Antibody Fv designs against a cyanobacterial ester cyclase

Target, an ester cyclase from Cyanophyceae (possibly a single domain): MSDLTNKEIVAVFFEIYNNKDYQAMYRYFVPNYYDHSLPQVRSIEDAIAILKKTHASFPDIQVRIDDLIEEDNKVVFRGRFTGTQLGEFAGFPPSGLRVEFEALEIFKLENQKITASWGYWPMTEIIRQINQPSV

Starting Fv, numbered sequentially along each chain (H: and L: mark its heavy and light chains; unprefixed residues are the target's): VH: EVQLQQSGAELVKAGASVKLSCPASGLSYDDFNIHWVKQRPEQGLEWIGRINLDDGFTKFDPKFQGKATITADTSSNTAYLQLSSLTSEDTAVYYCARDSDLLLAYWGQGTTLTVSS VL: DIQMTQSSSSFSVSLGDRVTITCKATEDIFVLVAWYQQKPGSAPRLLISGFAGRRTGVPSRFSGSGSGKDYTLSITSLQTEDVATYYCQQLSGQPRTFGGGTKLEIK

Predicted starting complex, target first:
């Protein structure tokens, strides 16, 4: 059993995200994972459901880690997402448009697992990108 | 036991195309990717790309864009690698492999492709 | 793209040796590394990952270590069946590039 740093656990999660390897999430999240920014997410199963919706909307979405900062049992992630809206997102029909945006997430970790998070995602900007008028 | 049964050896003329198959029978089919890996004679391993069998989306090494196409038939759980405009540089063994927790844990036996002039 | 460099393409080794194979990434890969063994005529076999450890059935004389850009595979008491070519692979980015391989040859 490897002894990963908290930063390394977060990095592994984002590669799981990029690979759509939802079963691997169970290794790095507690069963009662709590997303402070998404009221519907109160378990690892809820988190997987949200990721599946995101990947359905943006099947090619990829995240690049730009920064990881650790203090105590928290890791701050800053990263850049790119994808194409090929499915419904936030009530908007598929646009076929590319998105590129920066997001922040604070992860809380205990005993080699993510227990909670706070996400700061630029939803207004994402919606602006997918709702661009025709040229 | 997990088995990836690749199609048999191919001898193909330069300039033609070939389609190699990787049926994934006997495997759990939820939430996994099939990868393709090239190995030229006496050379190392090169990752070509992958396909997600759940949604059909692919990723490729840019070196293989225009050369390789990866597809799948979800009714038979079979992944395919098509190589176009074949040259002698395409002569190699082509492996398919299934990931599990990001790792290439299950490998096919390889398909030998020989490109003749 | 992340490139993986294995500094030695081959080692001449003797049975019972301690062998260390190194792999260097062009950027931090956060222990997202895998190691494979390949014998002539056979497909590669997954041995060890940086984040999930040694695969079931892989002898305990195999171990992996490293962080950041620098990773190693060690064999503490080389056996006849360990004579093979060894590859690292990074899993941090796409394409998921392999190192060039390190072949072990009996002296």
């Amino acid at each position: 059993m490897s002894d990963l740093t908290n930063k390394e656990i977060v990095a592994v999660f984002f590669e799981i995200y990029n690979n759509k390897d939802y079963q691997a999430m169970y290794r790095y999240f507690v069963p009662n994972y709590y997303d402070h920014s998404l009221p519907q997410v109160r378990s690892i199963e809820d988190a997987i459901a949200i990721l599946k919706k995101t990947h359905a909307s943006f099947p090619d979405i990829q995240v690049r880690i730009d920064d990881l900062i650790e203090e105590d049992n928290k890791v701050v992630f800053r990263g850049r997402f790119t994808g194409t809206q090929l499915g419904e997102f936030a009530g908007f029909p598929p646009s076929g448009l590319r998105v590129e945006f920066e997001a922040l997430e604070i992860f809380k970790l205990e005993n080699q697992k993510i227990t909670a998070s706070w996400g700061y995602w630029p939803m207004t900007e994402i919606i602006r990108q997918i709702n661009q008028p025709s040229v | 036991e997990v088995q990836l049964q690749q199609s048999g050896a191919e001898l193909v003329k330069a300039g033609a195309s070939v389609k190699l198959s990787c049926p994934a029978s006997g495997l759990s089919y939820d939430d996994f990717n099939i990868h393709w890996v090239k190995q030229r004679p006496e050379q190392g391993l090169e990752w070509i790309g992958r396909i997600n069998l759940d949604d059909g989306f692919t990723k490729f090494d840019p070196k293989f864009q225009g050369k390789a196409t990866i597809t799948a038939d979800t009714s038979s759980n079979t992944a395919y690698l098509q190589l176009s405009s074949l040259t002698s540089e395409d002569t190699a063994v082509y492996y398919c492999a299934r990931d599990s927790d990001l790792l290439l844990a299950y490998w096919g036996q390889g398909t030998t492709l020989t490109v003749s002039s | 793209d992340i490139q993986m460099t294995q500094s030695s393409s081959s080692f001449s080794v003797s049975l019972g040796d301690r062998v260390t194979i190194t792999c260097k990434a062009t950027e931090d890969i956060f222990v997202l590394v895998a190691w494979y063994q390949q014998k002539p005529g056979s497909a590669p076999r997954l041995l060890i990952s940086g984040f999930a450890g040694r695969r079931t059935g892989v002898p305990s004389r195999f171990s992996g270590s490293g962080s950041g850009k620098d990773y190693t595979l060690s064999i503490t008491s080389l056996q006849t069946e360990d004579v093979a070519t060894y590859y690292c692979q990074q899993l941090s980015g796409q394409p998921r590039t392999f190192g060039g391989g390190t072949k072990l040859e009996i002296k």

All structures and effects described here are computed predictions, and none was tested experimentally.

Design 1. H:D101P replaced a CDR-H3 aspartate that formed a salt bridge with Arg27, packed against Ala24 and hydrogen-bonded through its backbone to Asp21, despite their like charges. The model predicted severely impaired binding. No reliable complex emerged. Proline lacks both the charge and the backbone NH, and its ring may have distorted the loop.

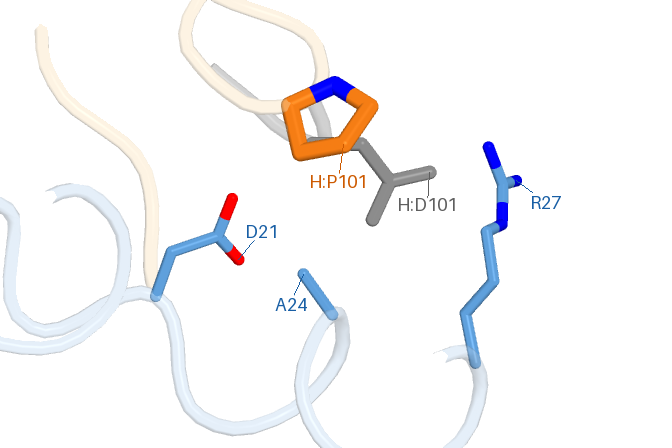
H:D101P near Asp21, Ala24 and Arg27, with the old side chain gray, the new one orange and target residues blue. Only one of the repeated predictions is pictured each time, with dashes for its possible hydrogen bonds; the text counts only contacts that most of the models share.

Design 2. H:D101W/L:A52K changed the same aspartate and a CDR-L2 alanine that grazed Ser2 and Arg27. The pair was evaluated for binding, and the prediction was strongly unfavorable. The Fv could not be placed with confidence. Lost charge pairing, tryptophan's bulk or a lysine near Arg27 could each have been responsible.

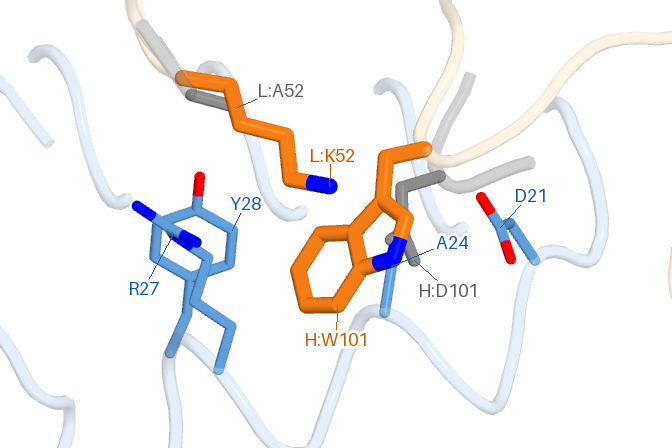
H:D101W/L:A52K with Asp21, Ala24, Arg27 and Tyr28.

Design 3. H:L102Y altered a CDR-H3 leucine that lay against the helical residues Glu15, Ile16 and Asn19, its backbone bonded to Asp21. After this substitution, predicted affinity was much lower. The binding mode became uncertain, suggesting that the site had no room for a larger, rigid ring with a polar tip.

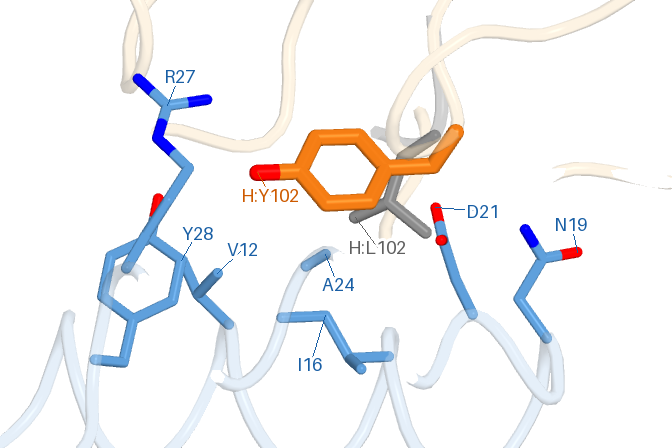
H:L102Y laid onto the earlier design's pose, among Val12, Ile16, Asn19, Asp21, Ala24, Arg27 and Tyr28.

Design 4. H:N33T replaced a CDR-H1 asparagine hydrogen-bonded to the backbone of Asn19. Model output indicated greatly impaired binding. No dependable pose was found. Threonine is also polar, but it is shorter and branched, and probably could not reproduce the amide's bond.

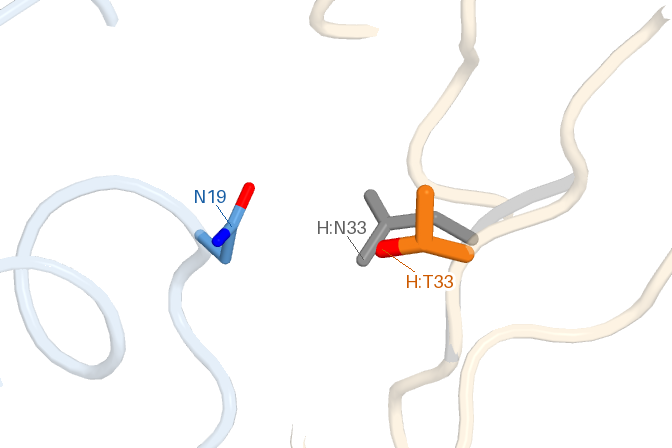
H:N33T beside Asn19.

Design 5. H:D31E lengthened a CDR-H1 aspartate that only brushed Tyr22 and Lys52. The computed call on binding was neutral, and the starting Fv was retained. The glutamate found no lasting partner, which likely explained the result. Elsewhere, L:Leu32 gained packing with Ala11, while H:Asp101 lost Ala24 and L:Arg96 lost its hydrogen bond to Asn19.

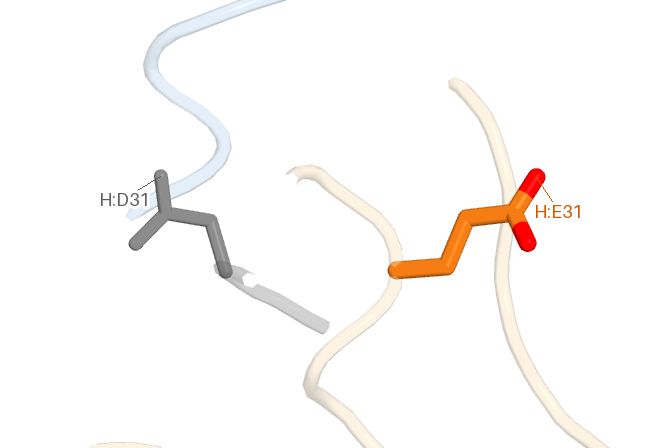
H:D31E, with the old binder laid onto the new pose.

Design 6. L:L32F enlarged a CDR-L1 leucine that rested on Val12 and Glu15. Afterward, predicted affinity was far lower. The model could not settle on a complex. Phenylalanine preserved the hydrophobic character, so size or shape against the helix was the likelier problem.

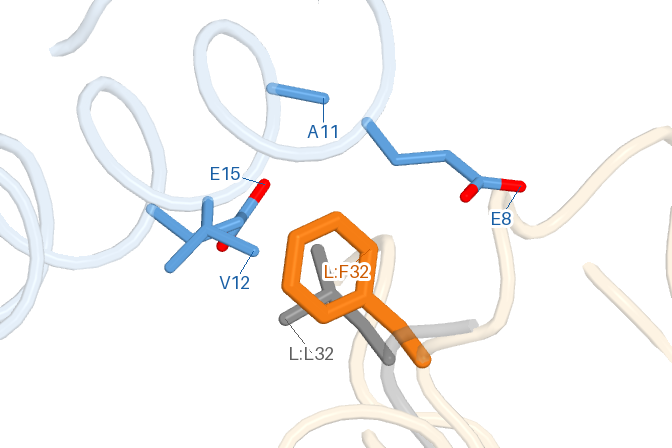
L:L32F facing Glu8, Ala11, Val12 and Glu15.

Design 7. H:K59S shortened a CDR-H2 lysine that packed against Gln62 on a target strand. Modelled binding was essentially unaltered, and the lysine stayed. Serine made no persistent contact, and H:Asp101 lost its backbone bond to Asp21 and its packing with Ala24. The Gln62 contact apparently contributed little.

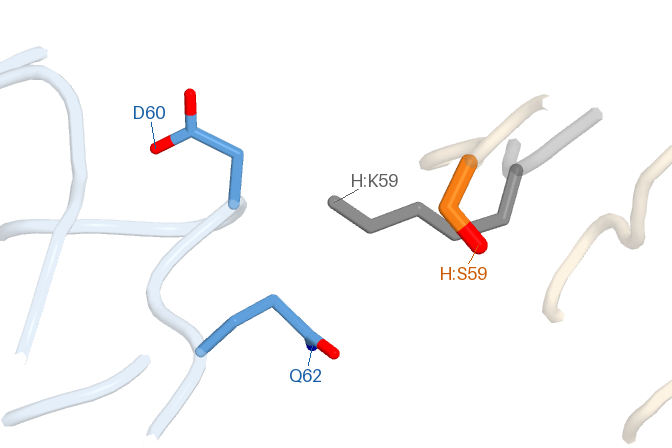
H:K59S near Asp60 and Gln62.

Design 8. H:D99N neutralized a CDR-H3 aspartate that hydrogen-bonded to Asn19 but sat close to the negative Asp21. The predicted effect on binding was neutral, and the substitution was not kept. Asparagine merely skimmed Asn19, and H:Asp101 again lost its Asp21 bond and Ala24 packing. Relief of repulsion may have offset the lost contacts.

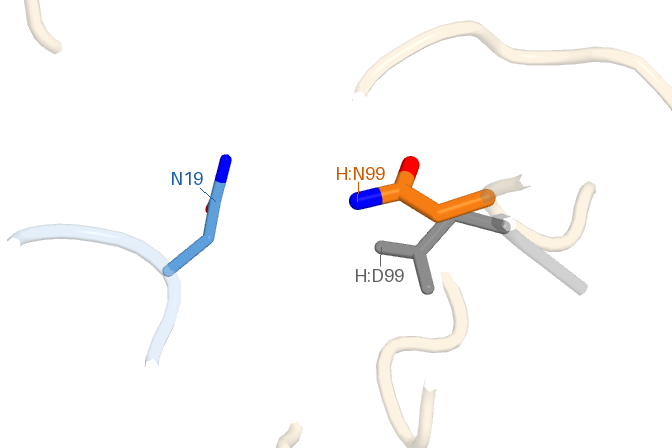
H:D99N beside Asn19.

Design 9. L:S92Y replaced a CDR-L3 serine in marginal contact with Glu15. After the change, predicted affinity was higher, making this the best design so far. Tyrosine lightly touched Glu15 and reached the strand residues Arg64 and Ile65, while L:Arg96 lost its bond to Asn19. The ring may have filled open space, though such faint contacts did not fully explain the gain.

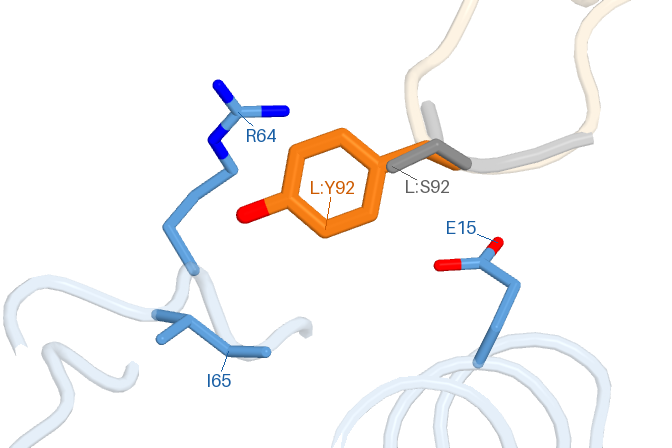
L:S92Y with Glu15, Arg64 and Ile65.

Design 10. H:D55E/L:L32Q changed a CDR-H2 aspartate salt-bridged to Lys20 and the leucine on Val12 and Glu15. The model predicted sharply impaired binding relative to design 9. It produced no trustworthy pose. Together with design 6, this was consistent with L:Leu32 supplying both a suitable shape and a nonpolar surface, but the longer acid at H:55 could also have been responsible.

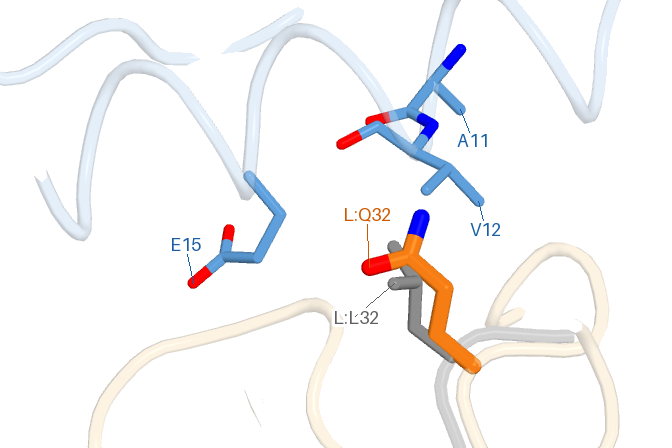
L:L32Q near Ala11, Val12 and Glu15.

Design 11. H:R50S/H:N52F replaced two CDR-H2 residues, an arginine hydrogen-bonded to the Asn18 backbone and an asparagine at the fringe of Lys20. The predicted effect on binding was favorable, and both joined L:S92Y in the best design so far. H:Phe52 packed against Lys20, whose aliphatic stem suits an aromatic ring. H:Ser50 had no stable contact, but H:Lys59 took over the Asn18 backbone bond. L:Tyr92 now packed on Ile65 and bonded to its backbone, H:Asp99 no longer crowded Asp21, and L:Arg96 lost packing with Glu15. The interface seemed to have resettled, and neither substitution could be credited alone.

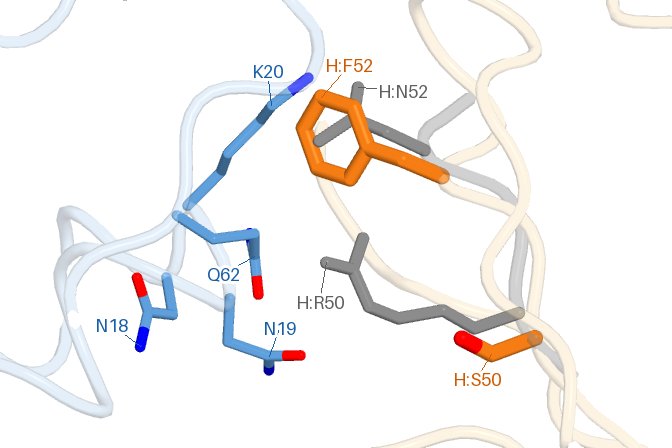
H:R50S/H:N52F with Asn18, Asn19, Lys20 and Gln62.

Design 12. H:S100Y enlarged a CDR-H3 serine that was just within reach of Asp21. Predicted affinity stayed about the same as for design 11, which was retained. Tyrosine contacted Asp21 no more closely, and L:Tyr92 lost its interactions with Ile65. The added ring apparently found no useful surface.

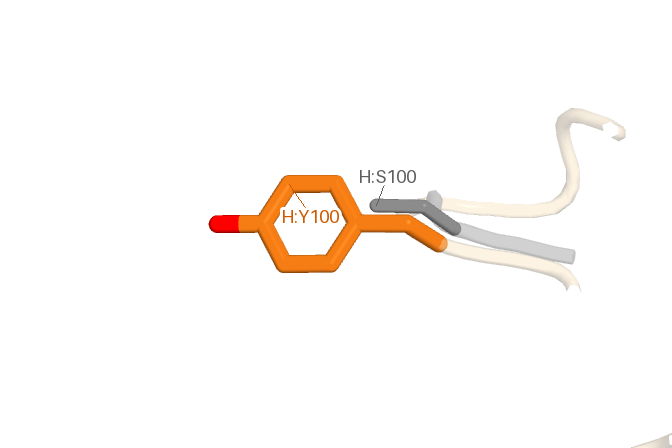
H:S100Y in close-up.

Design 13. H:D31E was tried again, now on design 11, where the aspartate lightly touched Tyr22. Model output indicated improved binding, and the substitution was carried forward. Glutamate packed against Tyr22 and formed a salt bridge with Lys52. Since the same change was neutral in design 5, the intervening substitutions probably positioned the loop so that the extra methylene became useful.

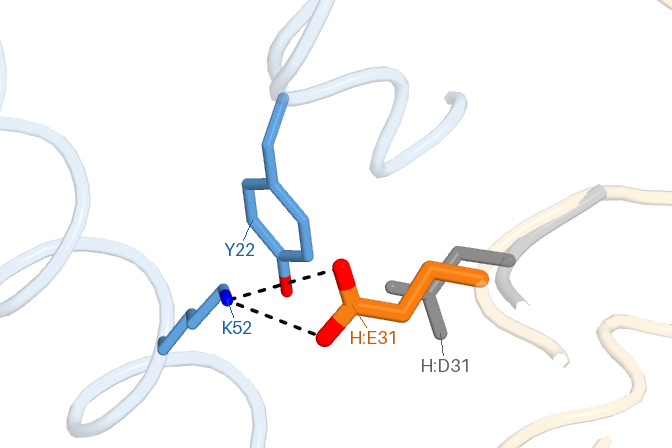
H:D31E with Tyr22 and Lys52.

Design 14. L:F30Y/L:F51Y added hydroxyls to a CDR-L1 phenylalanine on Ala11 and Leu68 and a CDR-L2 phenylalanine on Leu4 and Val12. The computed call against design 13 was neutral, and neither was kept. Both rings held their partners, suggesting that nonpolar packing mattered and the hydroxyls added little. L:Arg96 regained packing with Glu15, but the L:Glu27 salt bridge to Arg64 and the L:Tyr92 bond to Ile65 disappeared.

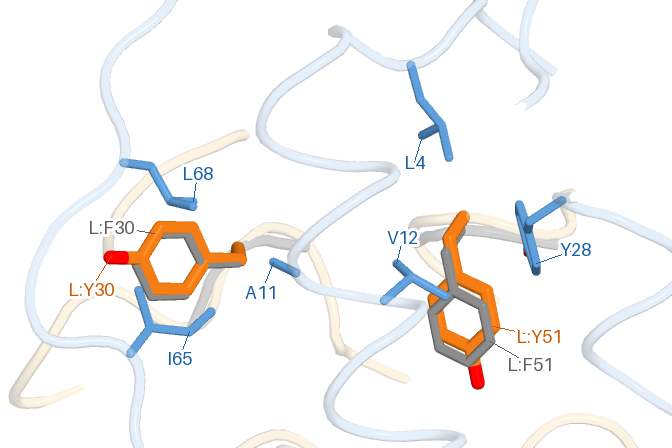
L:F30Y/L:F51Y among Leu4, Ala11, Val12, Tyr28, Ile65 and Leu68.

The best design overall was design 13, carrying H:D31E/H:R50S/H:N52F/L:S92Y. It had a confidently modelled interface and was predicted to bind far better than the starting Fv.

Final sequence: VH: EVQLQQSGAELVKAGASVKLSCPASGLSYDEFNIHWVKQRPEQGLEWIGSIFLDDGFTKFDPKFQGKATITADTSSNTAYLQLSSLTSEDTAVYYCARDSDLLLAYWGQGTTLTVSS VL: DIQMTQSSSSFSVSLGDRVTITCKATEDIFVLVAWYQQKPGSAPRLLISGFAGRRTGVPSRFSGSGSGKDYTLSITSLQTEDVATYYCQQLYGQPRTFGGGTKLEIK

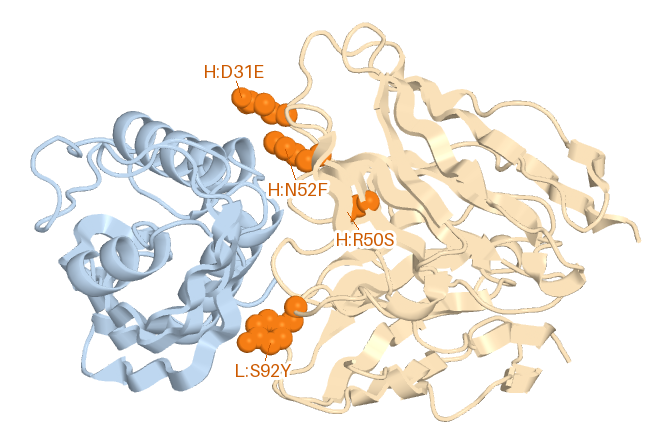
The final complex, with the target pale blue, the binder pale orange and side chains that differ from the start as orange spheres.

The predictions favored preserving a close fit along the target's Glu8 to Asn19 helix and the following loop. That meant leucines at H:102 and L:32, asparagine at H:33 for the Asn19 backbone, and aspartate at H:101 beside Asp21. Larger aromatics at either leucine, threonine at H:33 and proline at H:101 were strongly disfavored. Aromatic rings at L:30, L:51 and H:57 covered nonpolar patches, the last at Pro59 and Leu86, although that position was never varied.

The predicted gains came around this core, from tyrosine at L:92 toward Arg64 and Ile65, phenylalanine at H:52 on Lys20 together with serine at H:50, and, in that background, glutamate at H:31 for Tyr22 and Lys52. Complementary charges completed the modelled interface: H:Asp55 with Lys20, L:Glu27 with Arg64 and L:Arg96 with Glu15. Overall, the predictions favored keeping the central side chains and extending peripheral ones where a target partner lay within reach.